Peptide deformylase, the bacterial enzyme that removes the formyl group from new proteins, offers a binder an awkward mix of chemistry. Greasy side chains lie among acidic and basic ones, and loops leave backbone groups exposed. A binder has to cover the oily parts without stranding polar groups that give up their water. Here a 73-residue helical minibinder was altered one trial at a time, each variant being compared with the best design so far, the parent. All structures and binding changes came from computer prediction, with nothing measured in the lab.

Target sequence: MAVRPIVIYGDPVLREVSEKVENFDKELKNLVSNMVDTLKEAQGLGLAAVQIGVTKRVFIVDLSAVDITEKLRIFVNPEILDTSDESEYEEGCLSFPGIYQKITRPGKVKIKAFDIDGNAFELDITGLAARAILHEYDHLDGELFIDHMSTMTKTMLKGRLKKLQTTS

Starting binder: NILRELLPNITIAILSSHEYASQVLTAIFATEEAGGEDAPEKIRKLRIIERDIQGIIKSLKRARERLKEVLRQ

Predicted structure:
Amino acid sequence: MAVRPIVIYGDPVLREVSEKVENFDKELKNLVSNMVDTLKEAQGLGLAAVQIGVTKRVFIVDLSAVDITEKLRIFVNPEILDTSDESEYEEGCLSFPGIYQKITRPGKVKIKAFDIDGNAFELDITGLAARAILHEYDHLDGELFIDHMSTMTKTMLKGRLKKLQTTS
Amino acid sequence: NILRELLPNITIAILSSHEYASQVLTAIFATEEAGGEDAPEKIRKLRIIERDIQGIIKSLKRARERLKEVLRQ
């Protein structure tokens, strides 16, 4: 297990569409172990595999950050079944250090996925957890949270976004 | 219960505080671009504000961890 470097905005890998996991094997377990170590070190809420340079359809979210009865959850080959209840809250991303912005996205999600052992599950989630799940899901399709910003907001942040691209 | 509801509210406060720090960093960047005789002094003051906000974030994260400990009991 190891903490991995987080891919920063400007690296073209963040725009790639991640591939399905075909085998629930030791390689998958090693990937997730590295993702968990990296997320804990960064003190983040969630992480997609592409953010450590691996283009597989895997993300994790620490749901215990909003509900003590929950735990860190691993989503393999996720599929969004339904979304609703749009809301606006601040979001950041480990691939965009120091950049946080209010983002409009659904606050309710129904999702199915596989756990690390290949067992299917479904969740019906609301609030910050739903937003975090959708944020990480977007990474799997090369979508970044800045894509949700207005043109005005992107213009305001243009210099800072450009600086990230030159230092990564 | 009230304490369980506090957990997501602290997480929201942390996110809002991060956004406030981000606004200060944007102001620093804009001040650097504009230049002028007062820019170094203004930037110094803004960096102090950003540092203070980061301290608040650290304290909120610590409070959240302590709240989780209480809730697990």
């Amino acid at each position: 297990m190891a903490v991995r470097p987080i891919v920063i905005y400007g690296d073209p890998v963040l725009r790639e569409v991640s591939e399905k996991v075909e085998n629930f094997d030791k390689e998958l377990k090693n990937l997730v172990s590295n993702m968990v170590d990296t997320l804990k070190e960064a003190q983040g809420l969630g992480l997609a595999a592409v953010q450590i340079g691996v283009t597989k359809r895997v993300f994790i979210v620490d749901l215990s950050a909003v509900d003590i009865t929950e735990k860190l959850r691993i989503f393999v080959n996720p599929e969004i079944l339904d979304t609703s209840d749009e809301s606006e809250y601040e979001e950041g991303c480990l691939s965009f250090p120091g950049i946080y912005q209010k983002i409009t996205r659904p606050g309710k999600v129904k999702i199915k996925a596989f756990d690390i052992d290949g067992n299917a599950f479904e969740l019906d989630i609301t609030g910050l957890a739903a937003r975090a799940i959708l944020h990480e899901y977007d990474h799997l399709d090369g979508e970044l949270f800045i894509d949700h910003m207005s043109t005005m907001t992107k213009t305001m942040l243009k210099g800072r976004l450009k600086k990230l691209q030159t230092t990564s | 219960n009230i304490l369980r509801e506090l957990l997501p509210n602290i997480t929201i406060a942390i996110l809002s505080s991060h956004e406030y720090a981000s606004q200060v960093l944007t102001a620093i960047f804009a001040t650097e671009e504009a230049g002028g005789e007062d820019a170094p002094e203004k930037i110094r003051k803004l960096r102090i504000i950003e540092r203070d906000i980061q301290g608040i974030i650290k304290s909120l994260k610590r409070a959240r961890e302590r709240l989780k400990e209480v809730l697990r009991q």

Trial 1 was H18R-style editing of the binder's first helix at two neighboring positions, H18->R + E19->Y. Both old residues rested against the target's Y100, and E19 also sat against its like-charged E90. Predicted affinity rose, and the variant became the parent. R18 stayed on Y100, while Y19 lay across the target's E90, Y100, Q101 and K102. Relieving the repulsion and covering more surface could both have helped, though the substitutions were not tested separately.

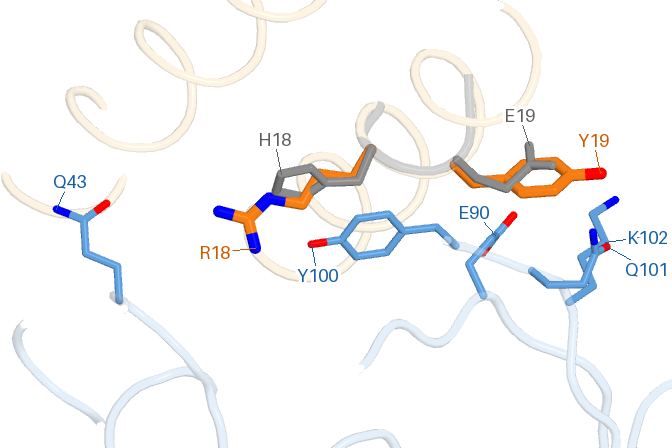
H18->R + E19->Y near the target's Q43, E90 and Y100 to K102, with old side chains gray, new ones orange and target residues blue. Only one of the repeated predictions is pictured each time, with dashes for its possible hydrogen bonds; the text goes by what most predictions agree on, which may be fewer bonds.

Trial 2, T26->L, replaced a threonine that hydrogen-bonded to the target's R160. The model suggested far poorer binding. Leucine reached the target's M156 and L157 but could not make that bond, and the binder's S22 also lost bonds to G98 and R160. A new link from binder Q23 to target Q101 apparently did little to offset the damage to this polar network.

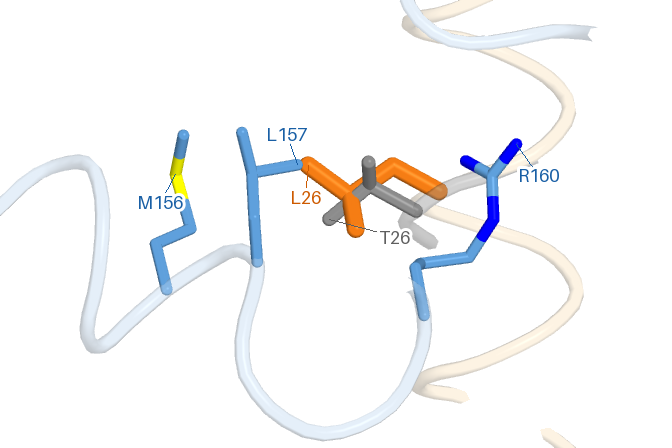
T26->L beside the target's M156, L157 and R160.

In trial 3, R72->K changed a second-helix residue that leaned on the target's I68. Predicted binding stayed level, so the parent was kept. Lysine made the same contact, probably because either long side chain can lay its carbons against an isoleucine.

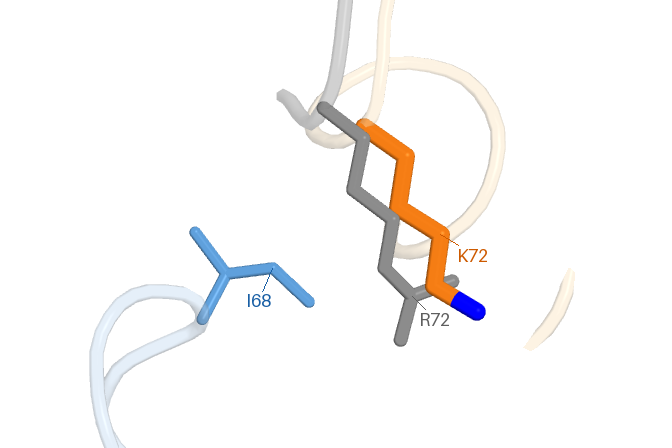
R72->K next to the target's I68.

Trial 4 combined L7->R + R72->Y. L7 had nestled against the target loop from A65 to I68, and R72 against I68. The variant showed reduced binding in the model. R7 kept only I68, while Y72 hydrogen-bonded to that residue's backbone. Lost nonpolar packing was a plausible cause, but this pair alone could not assign the blame.

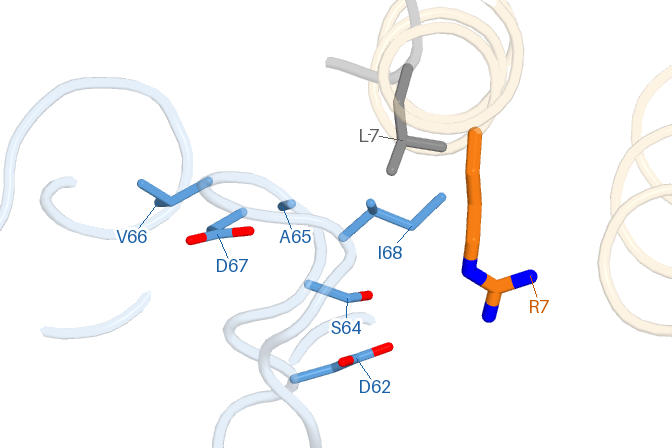
L7->R with the target's D62 and S64 to I68.

Trial 5, P8->Y, swapped out a proline touching the target's V66. It left the binder about equally potent by prediction and was not kept. Tyrosine held V66, reached the target's L128 and bonded to its backbone. Meanwhile the binder's L7, T11 and S16 lost contacts with V66, L128 and E90 respectively, so gains and losses may have cancelled.

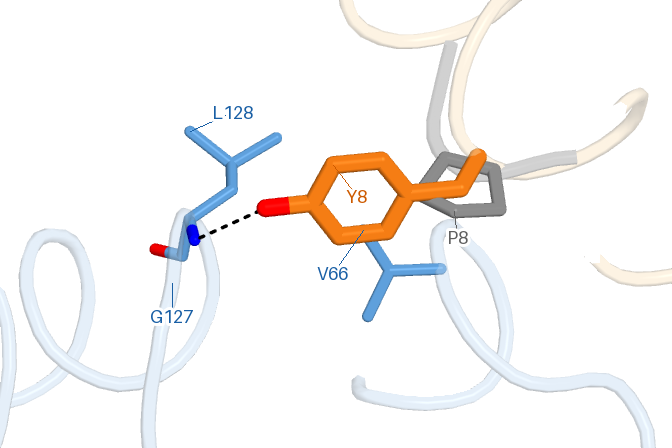
P8->Y near the target's V66, G127 and L128.

Trial 6 tried L15->K + R18->K, where L15 had touched the target's L128 and R18 its Y100. The bottom line was poorer predicted binding. Both lysines settled against Y100, and the binder's I12 picked up L128. Giving up a hydrophobic leucine or crowding positive charges together might explain it, but neither substitution was isolated.

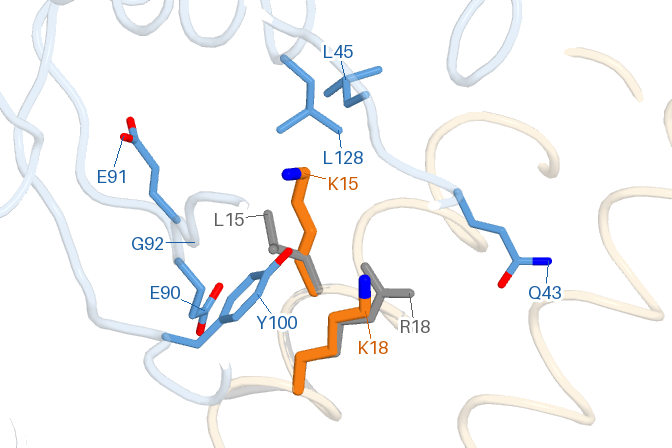
L15->K + R18->K among target residues including E90, Y100 and L128.

Consider trial 7, Y19->Q + K61->Q. The tyrosine had spanned the target's E90 and Y100 to K102, and the lysine had hydrogen-bonded to its Q43. Modelled affinity fell far below the parent's. Q19 retained only E90 and Y100, and Q61 merely grazed Q43. Contact thinned at both sites, and either could have contributed.

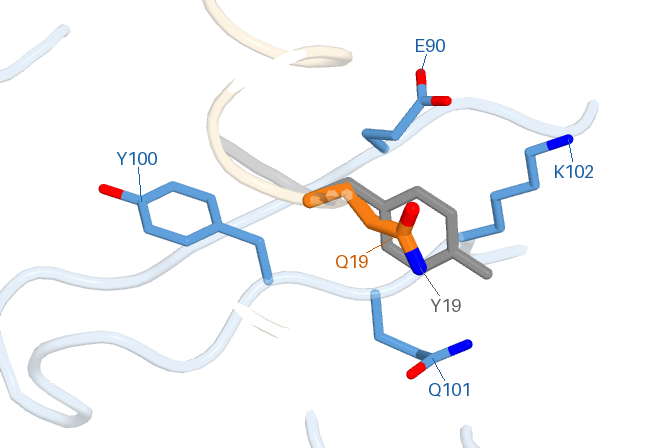
Y19->Q facing the target's E90, Y100, Q101 and K102.

Trial 8 changed that same broadly seated tyrosine alone, with Y19->N. The prediction pointed to poorer binding. Asparagine touched the target's E90 and Y100 but fell short of Q101 and K102, and the binder's S22 slipped off I99. Since asparagine is uncharged, the ring's value seemed to go beyond removing an acid: its reach probably mattered too.

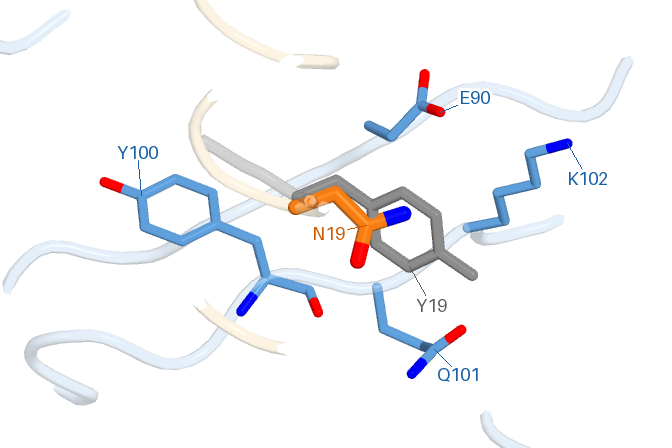
Y19->N with the target's E90, Y100, Q101 and K102.

Trial 9, K61->F, removed the lysine bonded to the target's Q43. Predicted binding rose, and this became the parent, carrying R18 and Y19 along. Phenylalanine lay against Q43, and hydrogen bonds appeared from binder R18 to the Q43 backbone and from binder K68 to target S64, although S16 lost its bond to E90. A flat ring can sit well on a glutamine, and it may have seated the helices more favorably.

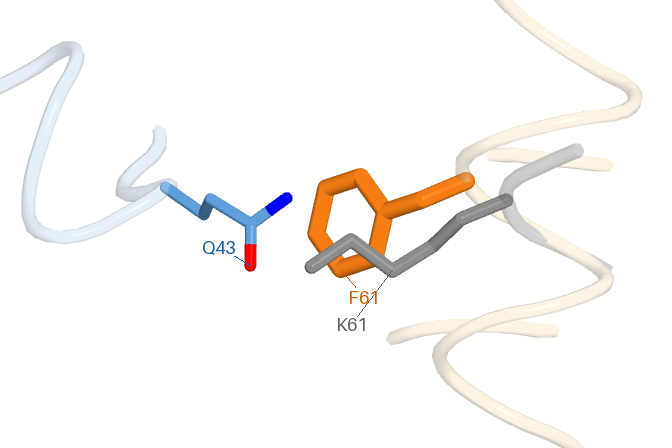
K61->F beside the target's Q43.

In trial 10, S22->F replaced a serine that hydrogen-bonded to the target's R160 and the backbone of G98 and Y100, while also touching I99. The variant showed greatly reduced binding in the model. The ring contacted G98, I99, Y100 and L157, but the hydrogen bonds vanished, and binder F29 lost the target's G159. As at position 26, added grease seemed a poor trade for a well-placed hydroxyl.

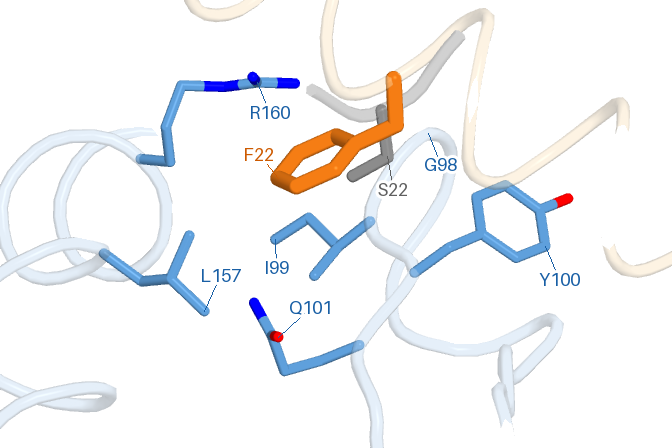
S22->F among the target's G98 to Q101, L157 and R160.

Trial 11, F29->W, enlarged a ring resting on the target's G159 and R160. The binder was predicted to be about as potent as the parent, which stayed. Tryptophan kept both contacts and added K163, whose flexible side chain perhaps offered little extra grip.

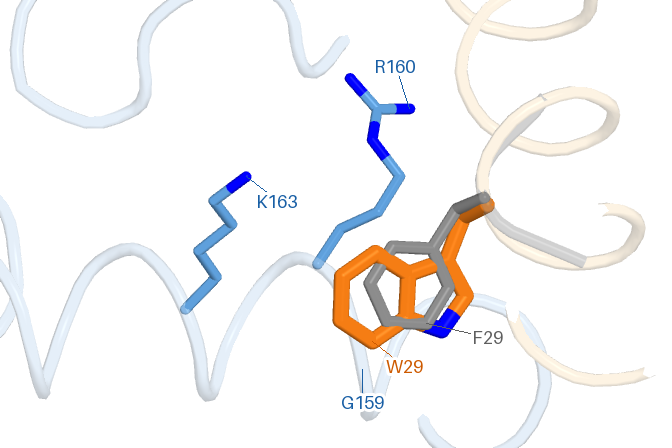
F29->W against the target's G159, R160 and K163.

Trial 12 made T31->I at a position with no lasting contact with the target. Predicted binding was unaffected, and the substitution was dropped. Isoleucine found no steady partner either, which likely explains the indifference.

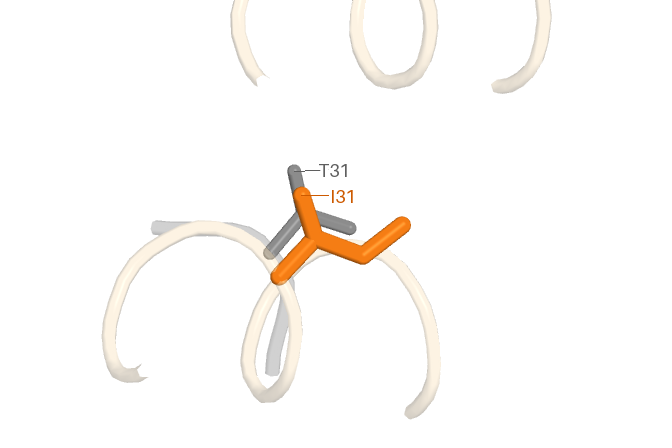
T31->I, with no target residue near enough to draw.

Trial 13 paired Y19->E + F61->S, removing the rings that covered the target's E90 and Y100 to K102, and its Q43. Computed affinity was sharply lowered. E19 again sat near the like-charged E90 and missed K102, while S61 lost hold of the target. The binder's L15 shifted from E90, E91 and Y100 to L128, and S16 regained its bond to E90. Repulsion and lost coverage were both plausible causes, in unknown shares.

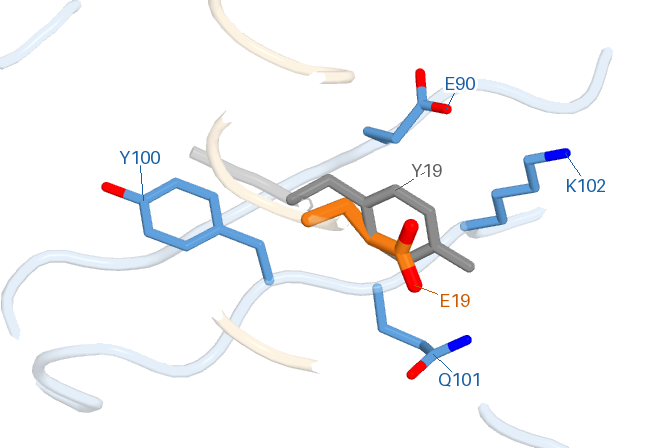
Y19->E near the target's E90, Y100, Q101 and K102.

Trial 14 was P8->V + S16->R. The proline had contacted the target's V66, and the serine had only brushed E90. The model suggested unchanged binding, so neither was adopted. Valine kept V66, and arginine formed a salt bridge with E90. That pairing may have only repaid the cost of stripping water from the charges.

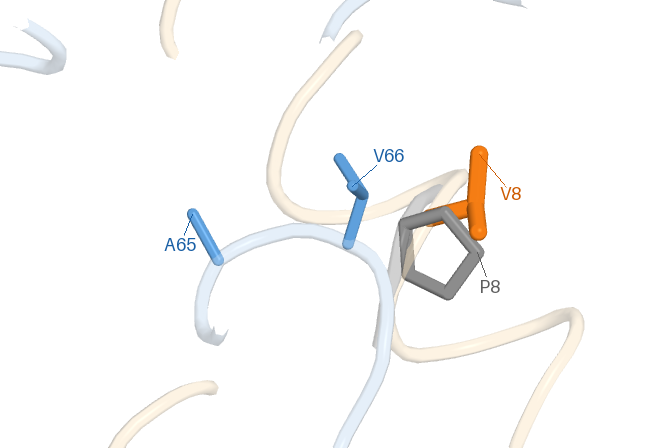
P8->V beside the target's A65 and V66.

Trial 15 applied L7->R alone to the leucine lying along the target's A65 to I68. Predicted binding dropped. Arginine kept A65 and I68 and bonded to the S64 backbone, but let go of V66 and D67. The bonds from binder R18 to Q43 and binder K68 to S64 also disappeared. Together with trial 4, this suggested that the loop suits a compact hydrophobe better than a long cation.

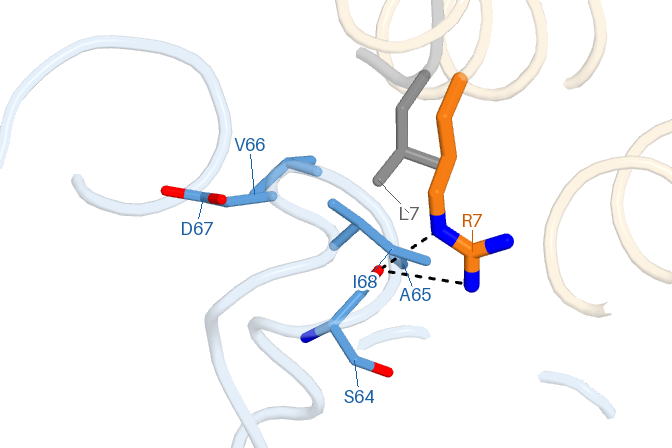
L7->R along the target's S64 to I68.

The best design overall came from trial 9. It carried H18->R + E19->Y + K61->F and was predicted to bind better than the start, with a confidently modelled interface.

Final binder: NILRELLPNITIAILSSRYYASQVLTAIFATEEAGGEDAPEKIRKLRIIERDIQGIIKSLFRARERLKEVLRQ

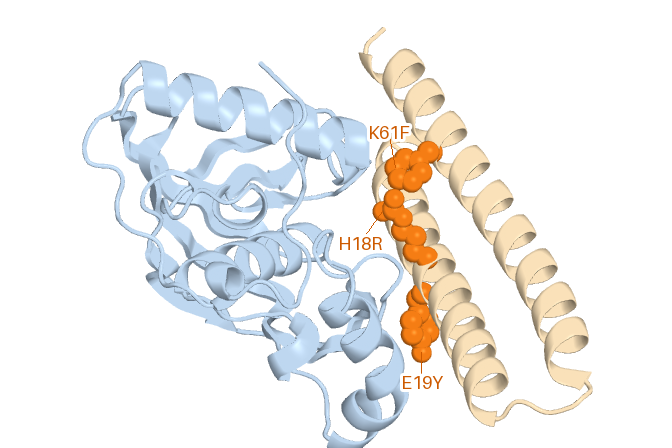
The final complex, with the target pale blue, the binder pale orange and side chains that differ from the start as orange spheres.

For this target, the predictions favored small hydroxyl side chains at binder positions 22 and 26, bonding to the target's R160 and, from S22, to the G98 and Y100 backbone. They favored aromatic rings on either side: tyrosine at 19 across the target's E90 and Y100 to K102, and phenylalanine at 61 on its Q43. Leucine suited position 7 against the A65 to I68 loop, and L15 and R18 looked worth keeping, though they were only changed in pairs. Binder positions 8, 16, 29, 31 and 72 offered no predicted gain from the substitutions tried. What the predictions argued against was bulky hydrophobes at 22 or 26, arginine at 7, and small polar or acidic side chains at 19.